Researcher: The target is the YfcL protein from Polynucleobacter: MEVNQLTEELNAWVAGDQDTHILIMSFRDACEQARLPQKYSDVLEGILSRLESSSLFTEESCSFSKKDLAAALSLWLEKAQQASMKN

The starting minibinder is: DAEEEREIEELEEELEDFLRFELKLLDRKGLKKYAKKIRRYMREIYALLAQLKRLRRDGASPEAIEEVISQLLEARREFLLFIIEAQFED

The predicted pose of the binder on its target:
Amino acid sequence: MEVNQLTEELNAWVAGDQDTHILIMSFRDACEQARLPQKYSDVLEGILSRLESSSLFTEESCSFSKKDLAAALSLWLEKAQQASMKN
Amino acid sequence: DAEEEREIEELEEELEDFLRFELKLLDRKGLKKYAKKIRRYMREIYALLAQLKRLRRDGASPEAIEEVISQLLEARREFLLFIIEAQFED
Repeated sequence: MEVNQLTEELNAWVAGDQDTHILIMSFRDACEQARLPQKYSDVLEGILSRLESSSLFTEESCSFSKKDLAAALSLWLEKAQQASMKN
Repeated sequence: DAEEEREIEELEEELEDFLRFELKLLDRKGLKKYAKKIRRYMREIYALLAQLKRLRRDGASPEAIEEVISQLLEARREFLLFIIEAQFED
């Protein structure tokens, strides 16, 4: 799992330098490629559905909702990294 | 000012939608055992929202309003992270 790359994309997304749909696809692809248990996909999709349904703002949007969702994705990534390293 | 009022109204709406979404998750098997704690988080956020609405209605200082907004954002973050962590504890 490419944790460092995802972290960089997440930071770029918070800064407004990454497209939301690209971020979503990156996390989905990473989860699938790591072949994580279904629980990880279920939790990830719960977070991503917030991104898709929330009033995530265009260029003029407030960033406080982004920070919360970024924290959520970071926590998921931490758990996913732990699961990927365990065998 | 008008932009700030719009942002505060958007925040209130987002928080209400967030709470409505999280309420639907209470029926998820992995979260039912945390229902009491989840309701405690929700009550705290609703109490802060009510406080924000009172401060705005009463024309409170920008500093007082900003402080309550800061508390709301922290409470929302803590609740979201709790929900995620709880799903992994089974």

Modeller: Every verdict on binding comes from a predicted interface, so structures and outcomes alike are computed rather than measured.

Researcher: The first candidate is Leu11Thr/Glu14Gln/Phe18Ala, in binder helix 1. Leu11 rests on target Phe64, Glu14 grazes target Ser55, Phe64 and Ser65, and Phe18 has no steady contact. Is predicted binding stronger or weaker?

Modeller: Weaker. The binder cannot be placed reliably. Losing two hydrophobic side chains may matter, but the three substitutions cannot be separated.

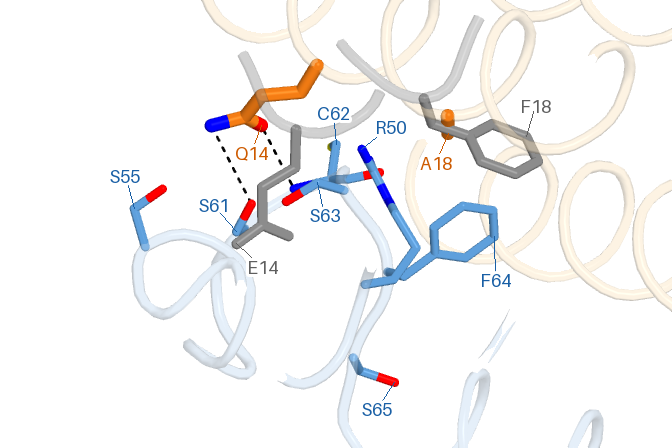
Glu14Gln/Phe18Ala near target Ser63 and Phe64, with old side chains gray, new ones orange and target residues blue. Here and below, any dashes link polar atoms that lie close in one sampled model; some don't hold up in repeat predictions, and the text doesn't count them.

Researcher: In Phe18Ile/Arg77Asp/Leu81Tyr, two helix 3 contacts change: Arg77 salt-bridges target Asp68, and Leu81 meets target Ala71 and Leu75. Is modelled complex formation favoured or disfavoured?

Modeller: Strongly disfavoured, with no dependable pose. Aspartate probably repels target Asp68, and tyrosine may crowd the patch that leucine fits.

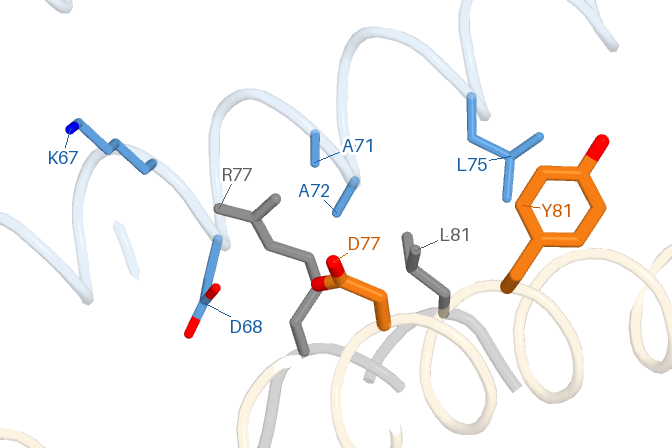
Leu81Tyr/Arg77Asp beside target Asp68, Ala71 and Leu75.

Researcher: Asp1Pro/Ile8Val/Ile84Val alters two noncontacting residues and Ile84, which lies against target Ile47, Ala72 and Leu75. Does it predict stronger binding than the running best?

Modeller: No, about the same. Val84 keeps all three partners, and binder Leu80 gains target Leu69. This hydrophobic patch seems to tolerate one carbon fewer.

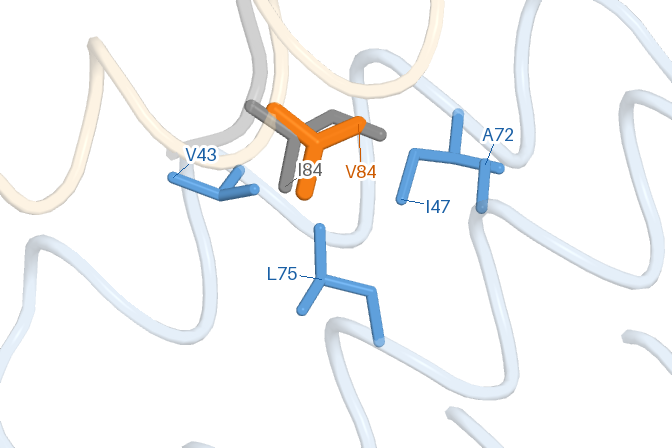
Ile84Val among target Ile47, Ala72 and Leu75.

Researcher: In Glu10Leu/Phe18Glu/Phe21Trp, only Phe21 starts with a partner, target Arg50. Is binding expected to be stronger or weaker?

Modeller: Neither; about equal. Trp21 still leans on that arginine, which Glu18 only brushes. Either aromatic ring can apparently cover its long side chain.

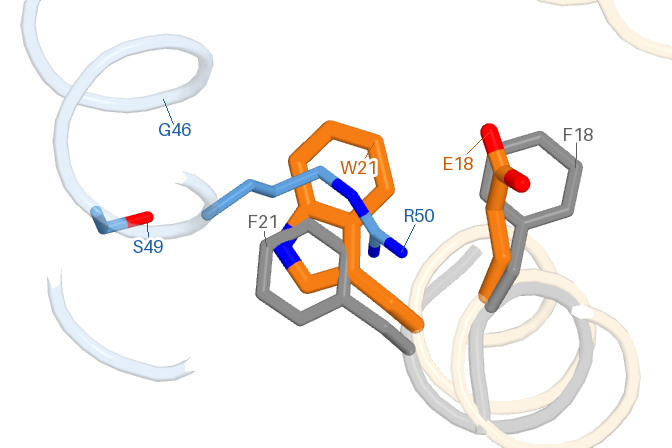
Phe21Trp/Phe18Glu near target Gly46 and Arg50.

Researcher: Next is Lys32Arg/Leu80Trp/Ile84Val. Lys32 has no partner, Leu80 touches target Arg50, Asp68 and Ala72, and Ile84 occupies its hydrophobic patch. Do predictions favour or disfavour association?

Modeller: Neither. Trp80 reaches target Ile47, Arg50, Phe64, Leu69 and Ala72, but Val84 loses target Ala72, and contacts elsewhere come and go. The gains and losses may cancel.

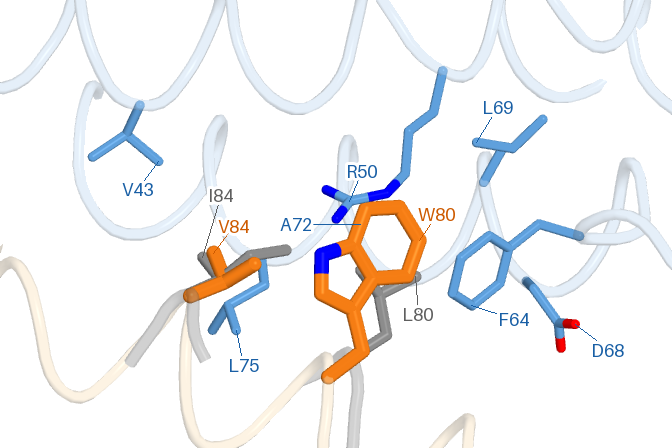
Leu80Trp/Ile84Val with target Arg50, Phe64, Leu69 and Ala72.

Researcher: In Glu78Ala/Phe88Leu/Glu89Asp, neither glutamate has a steady contact, while Phe88 sits among target Lys39, Tyr40, Val43, Trp76 and Lys79. Does computed binding strengthen?

Modeller: Yes, and this becomes the running best. Leu88 keeps those partners except Trp76, and Asp89 grazes target Lys39. Binder Phe18 and Leu80 replace Leu73 against target Phe64, Leu80 leaves target Asp68, and binder Arg76 hydrogen-bonds to the target's Ser63 backbone. The smaller leucine may let the helix settle differently, though no substitution is isolated.

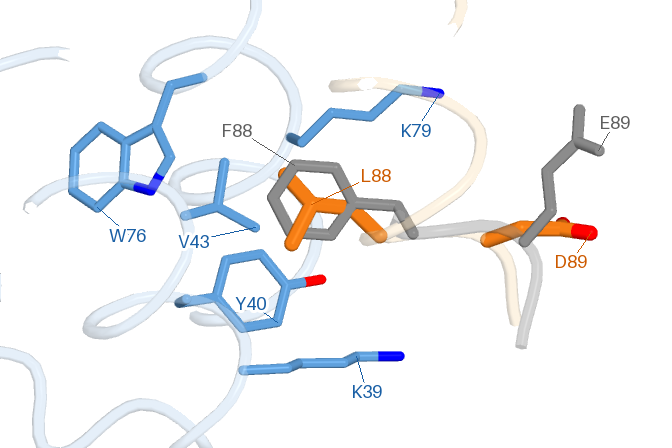
Phe88Leu/Glu89Asp by target Lys39, Tyr40, Val43, Trp76 and Lys79.

Researcher: On that design comes Glu10Arg/Glu14Gln. Glu10 is free, while Glu14 touches target Cys62 and Ser63, hydrogen-bonding to the latter's backbone. Stronger or weaker in the prediction?

Modeller: About equal. Arg10 finds no partner and Gln14 merely skims that loop, suggesting the hydrogen bond is dispensable.

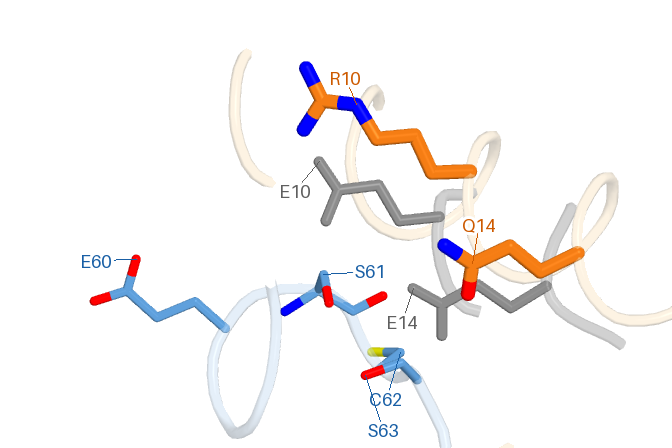
Glu14Gln/Glu10Arg near target Cys62 and Ser63.

Researcher: Consider Leu11Tyr/Arg77Lys/Glu85Asp. Leu11 now lacks a contact; Arg77 and Glu85 press against and salt-bridge target Asp68 and Lys79, respectively. Is the modelled complex favoured or disfavoured?

Modeller: Disfavoured. Lys77 keeps its packing but loses the bridge, Asp85 does the reverse, and Tyr11 stays unengaged. With charges conserved, side-chain reach and shape may be what matters.

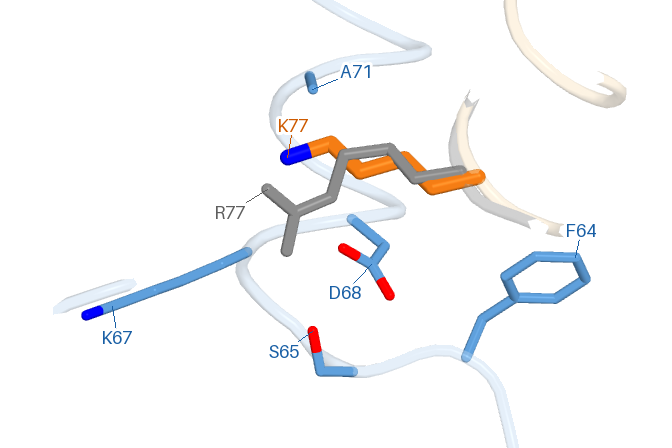
Arg77Lys beside target Lys67 and Asp68.

Researcher: In Arg28Lys/Arg76Lys/Ile84Met, Arg28 has no partner, Arg76 holds target Ser63, Phe64 and Asp68, and Ile84 meets target Val43, Ile47, Ala72 and Leu75. Does predicted binding improve?

Modeller: No, it weakens greatly, and the pose is uncertain. Lysine may be unable to reproduce arginine's several simultaneous contacts, and flexible methionine may fit less well than a branched residue.

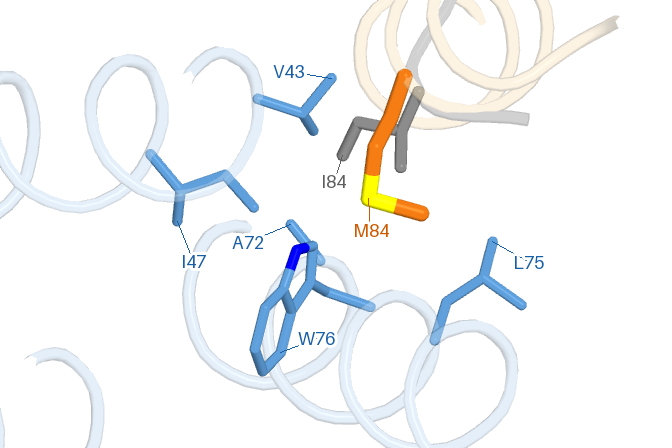
Ile84Met among target Val43, Ile47, Ala72 and Leu75.

Researcher: Arg28Lys/Leu81Trp/Glu85Asp enlarges the leucine touching target Ala71, Ala72 and Leu75, and shortens the partner of target Lys79. Stronger or weaker, as modelled?

Modeller: Much weaker, without a trustworthy placement. Tryptophan is plausibly too bulky between the helices, although the other substitutions may contribute.

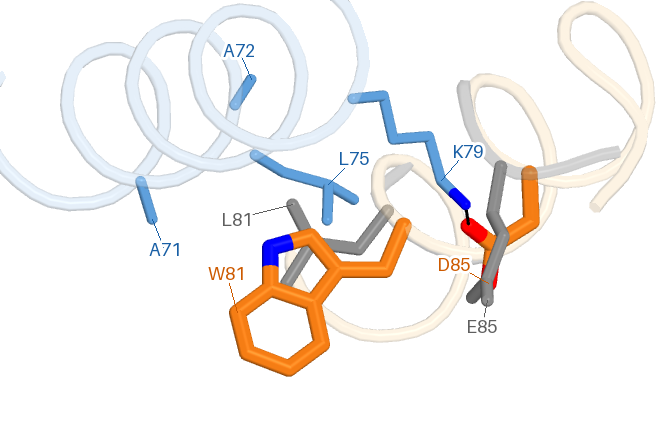
Leu81Trp/Glu85Asp facing target Ala71, Leu75 and Lys79.

Researcher: Glu10Asp/Glu14Asp/Leu88Lys changes the free Glu10, Glu14 at the target loop, and Leu88 against target Lys39, Tyr40, Val43 and Lys79. Is predicted association favoured or disfavoured?

Modeller: Heavily disfavoured, and no reliable arrangement emerges. A likely cause is placing positive charge in a hydrophobic site flanked by two target lysines.

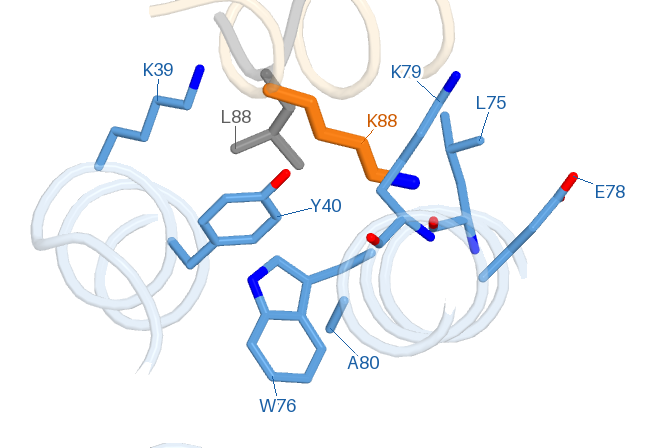
Leu88Lys, overlaid on the earlier design's pose, near target Lys39, Tyr40 and Lys79.

Researcher: With Leu11Met/Phe21Met, the only contact at stake is Phe21's light touch on target Arg50. Is stronger binding expected?

Modeller: No, it matches the running best. Neither methionine engages the target, so these positions seem to contribute little here.

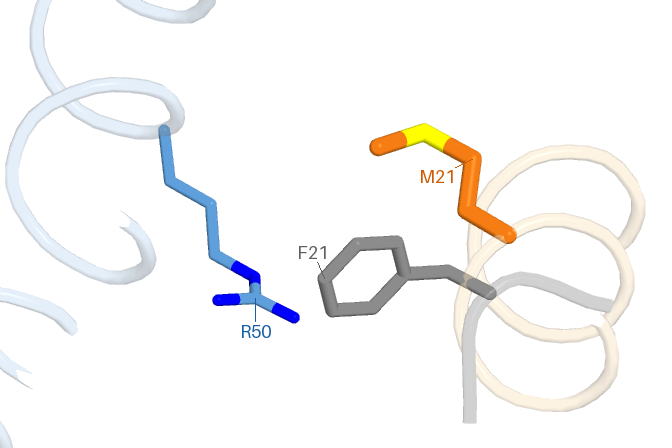
Phe21Met near target Arg50.

Researcher: Glu10Arg/Gly30Ile/Ala86Ile changes one residue in each binder helix, none in steady contact with the target. Is computed binding stronger or weaker?

Modeller: Stronger, and all three are carried forward. The new residues also lack steady partners, so contacts do not explain it. Replacing glycine might stabilise helix 2, but that is conjecture.

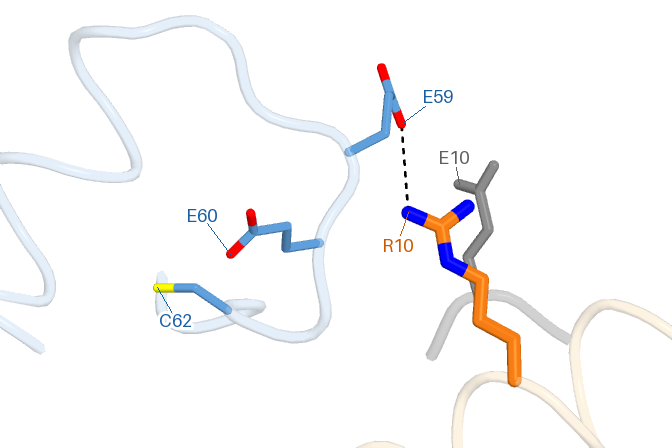
Glu10Arg with target Glu59, Glu60 and Cys62.

Researcher: In Glu3Pro/Glu14Gln/Asp17Glu, only Glu14 has a partner, touching and hydrogen-bonding to target Ser63. Is complex formation predicted to be favoured or disfavoured?

Modeller: Neither. Gln14 keeps the touch without the bond, and the other two remain free. Again that bond appears optional.

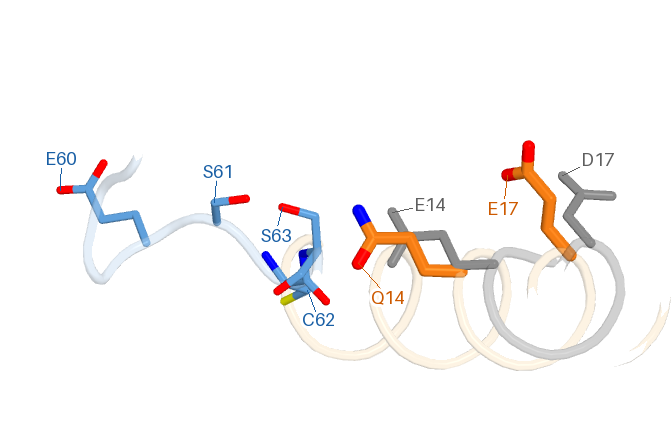
Glu14Gln/Asp17Glu near target Cys62 and Ser63.

Researcher: Glu14Gln/Asp17Glu/Arg56Val repeats that pair and replaces the noncontacting Arg56 in helix 2. Does modelled binding exceed the running best?

Modeller: No, it is comparable. Gln14 shifts to target Cys62, binder Phe21 gains target Arg50, and Glu17 and Val56 stay unengaged. The target loop seems to accept either side chain at binder position 14.

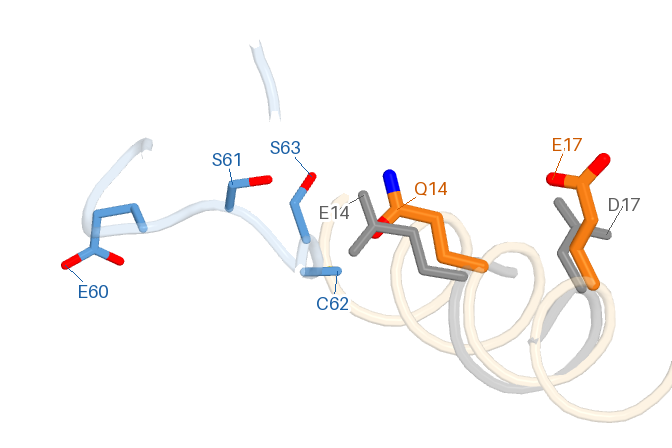
Glu14Gln/Asp17Glu alongside target Glu60 through Ser63.

Researcher: In Asp17Gln/Arg76Val, Asp17 is free, while Arg76 bonds to the target's Ser63 backbone, rests on its Phe64 and salt-bridges its Asp68. Stronger or weaker predicted binding?

Modeller: Far weaker. Neither new residue holds the target. Short, uncharged valine loses all three interactions, which is the likeliest explanation.

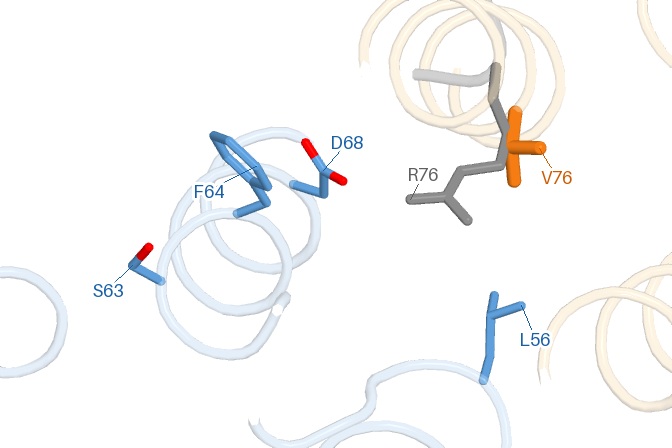
Arg76Val opposite target Ser63, Phe64 and Asp68.

Researcher: Arg76Trp/Arg77His/Leu88Pro replaces both arginines bridging target Asp68 and the leucine beside target Tyr40 and Val43. Is the computed complex favoured or disfavoured?

Modeller: Greatly disfavoured, with no convincing pose. Both salt bridges are presumably lost, and proline may distort the end of helix 3.

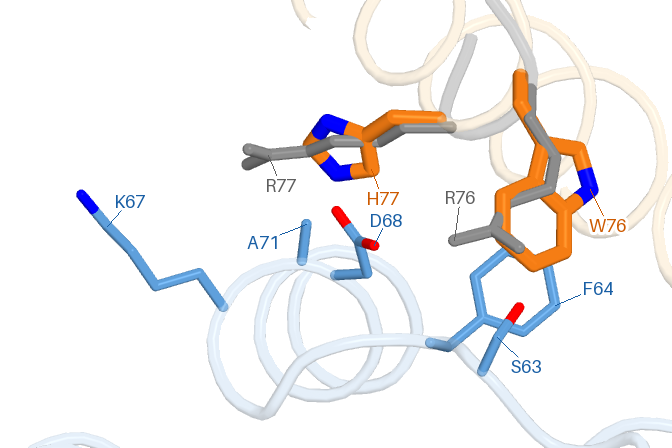
Arg76Trp/Arg77His, overlaid on the earlier design's pose, near target Phe64, Lys67 and Asp68.

Researcher: Glu13Ala/Phe18Ala trims the unengaged Glu13 and also Phe18, which lies against target Phe64. Does it bring stronger predicted binding?

Modeller: Yes, and both are kept. Ala18 still meets target Phe64. Binder Asp17 gains a salt bridge to target Arg50, Phe21 reaches target Gly46, and Glu14's backbone bonds to target Ser63. Binder Glu22 loses its bridge to target Arg50, and Leu81 loses target Ala72. Less bulk may let helix 1 sit closer. Phe18Ala also appeared in the weaker first candidate, so its value may depend on context.

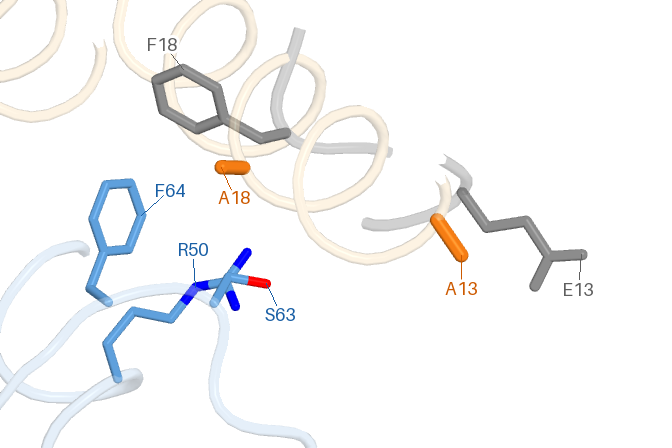
Phe18Ala/Glu13Ala near target Arg50, Ser63 and Phe64.

Researcher: Which design is best overall?

Modeller: The one combining Glu78Ala/Phe88Leu/Glu89Asp, Glu10Arg/Gly30Ile/Ala86Ile and Glu13Ala/Phe18Ala. Its interface is confidently modelled, and its predicted binding is far better than the start's. Its sequence is: DAEEEREIERLEAELEDALRFELKLLDRKILKKYAKKIRRYMREIYALLAQLKRLRRDGASPEAIEEVISQLLEARRAFLLFIIEIQLDD

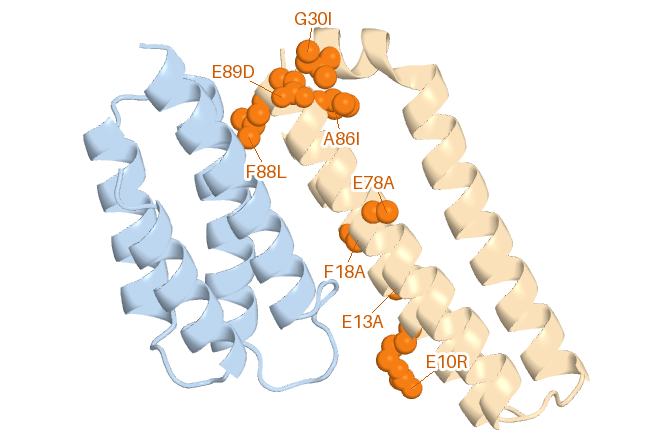
The whole final complex, with the target pale blue, the binder pale orange and side chains differing from the start as orange spheres.

Researcher: What does this target want from a binder?

Modeller: The predictions favour an interface carried by binder helix 3. Arginines at 76 and 77 pair with target Asp68, with Arg76 also holding the target's Ser63 and Phe64. Moderately sized hydrophobic residues at 80, 81, 84 and 88 cover the target's helical face around Val43, Ile47, Ala72 and Leu75, while binder Glu85 and Asp89 pair with target Lys79. On binder helix 1, the favoured design has a small residue at 18 against target Phe64, and an acid at 17 and an aromatic at 21 against target Arg50.

Tryptophan at 80 and valine at 84 appear tolerated. The predictions disfavour candidates that replace either arginine, put a large aromatic at 81, use methionine at 84, shorten Glu85, or place lysine or proline at 88. Those substitutions all come with others, so each individual warning is an inference.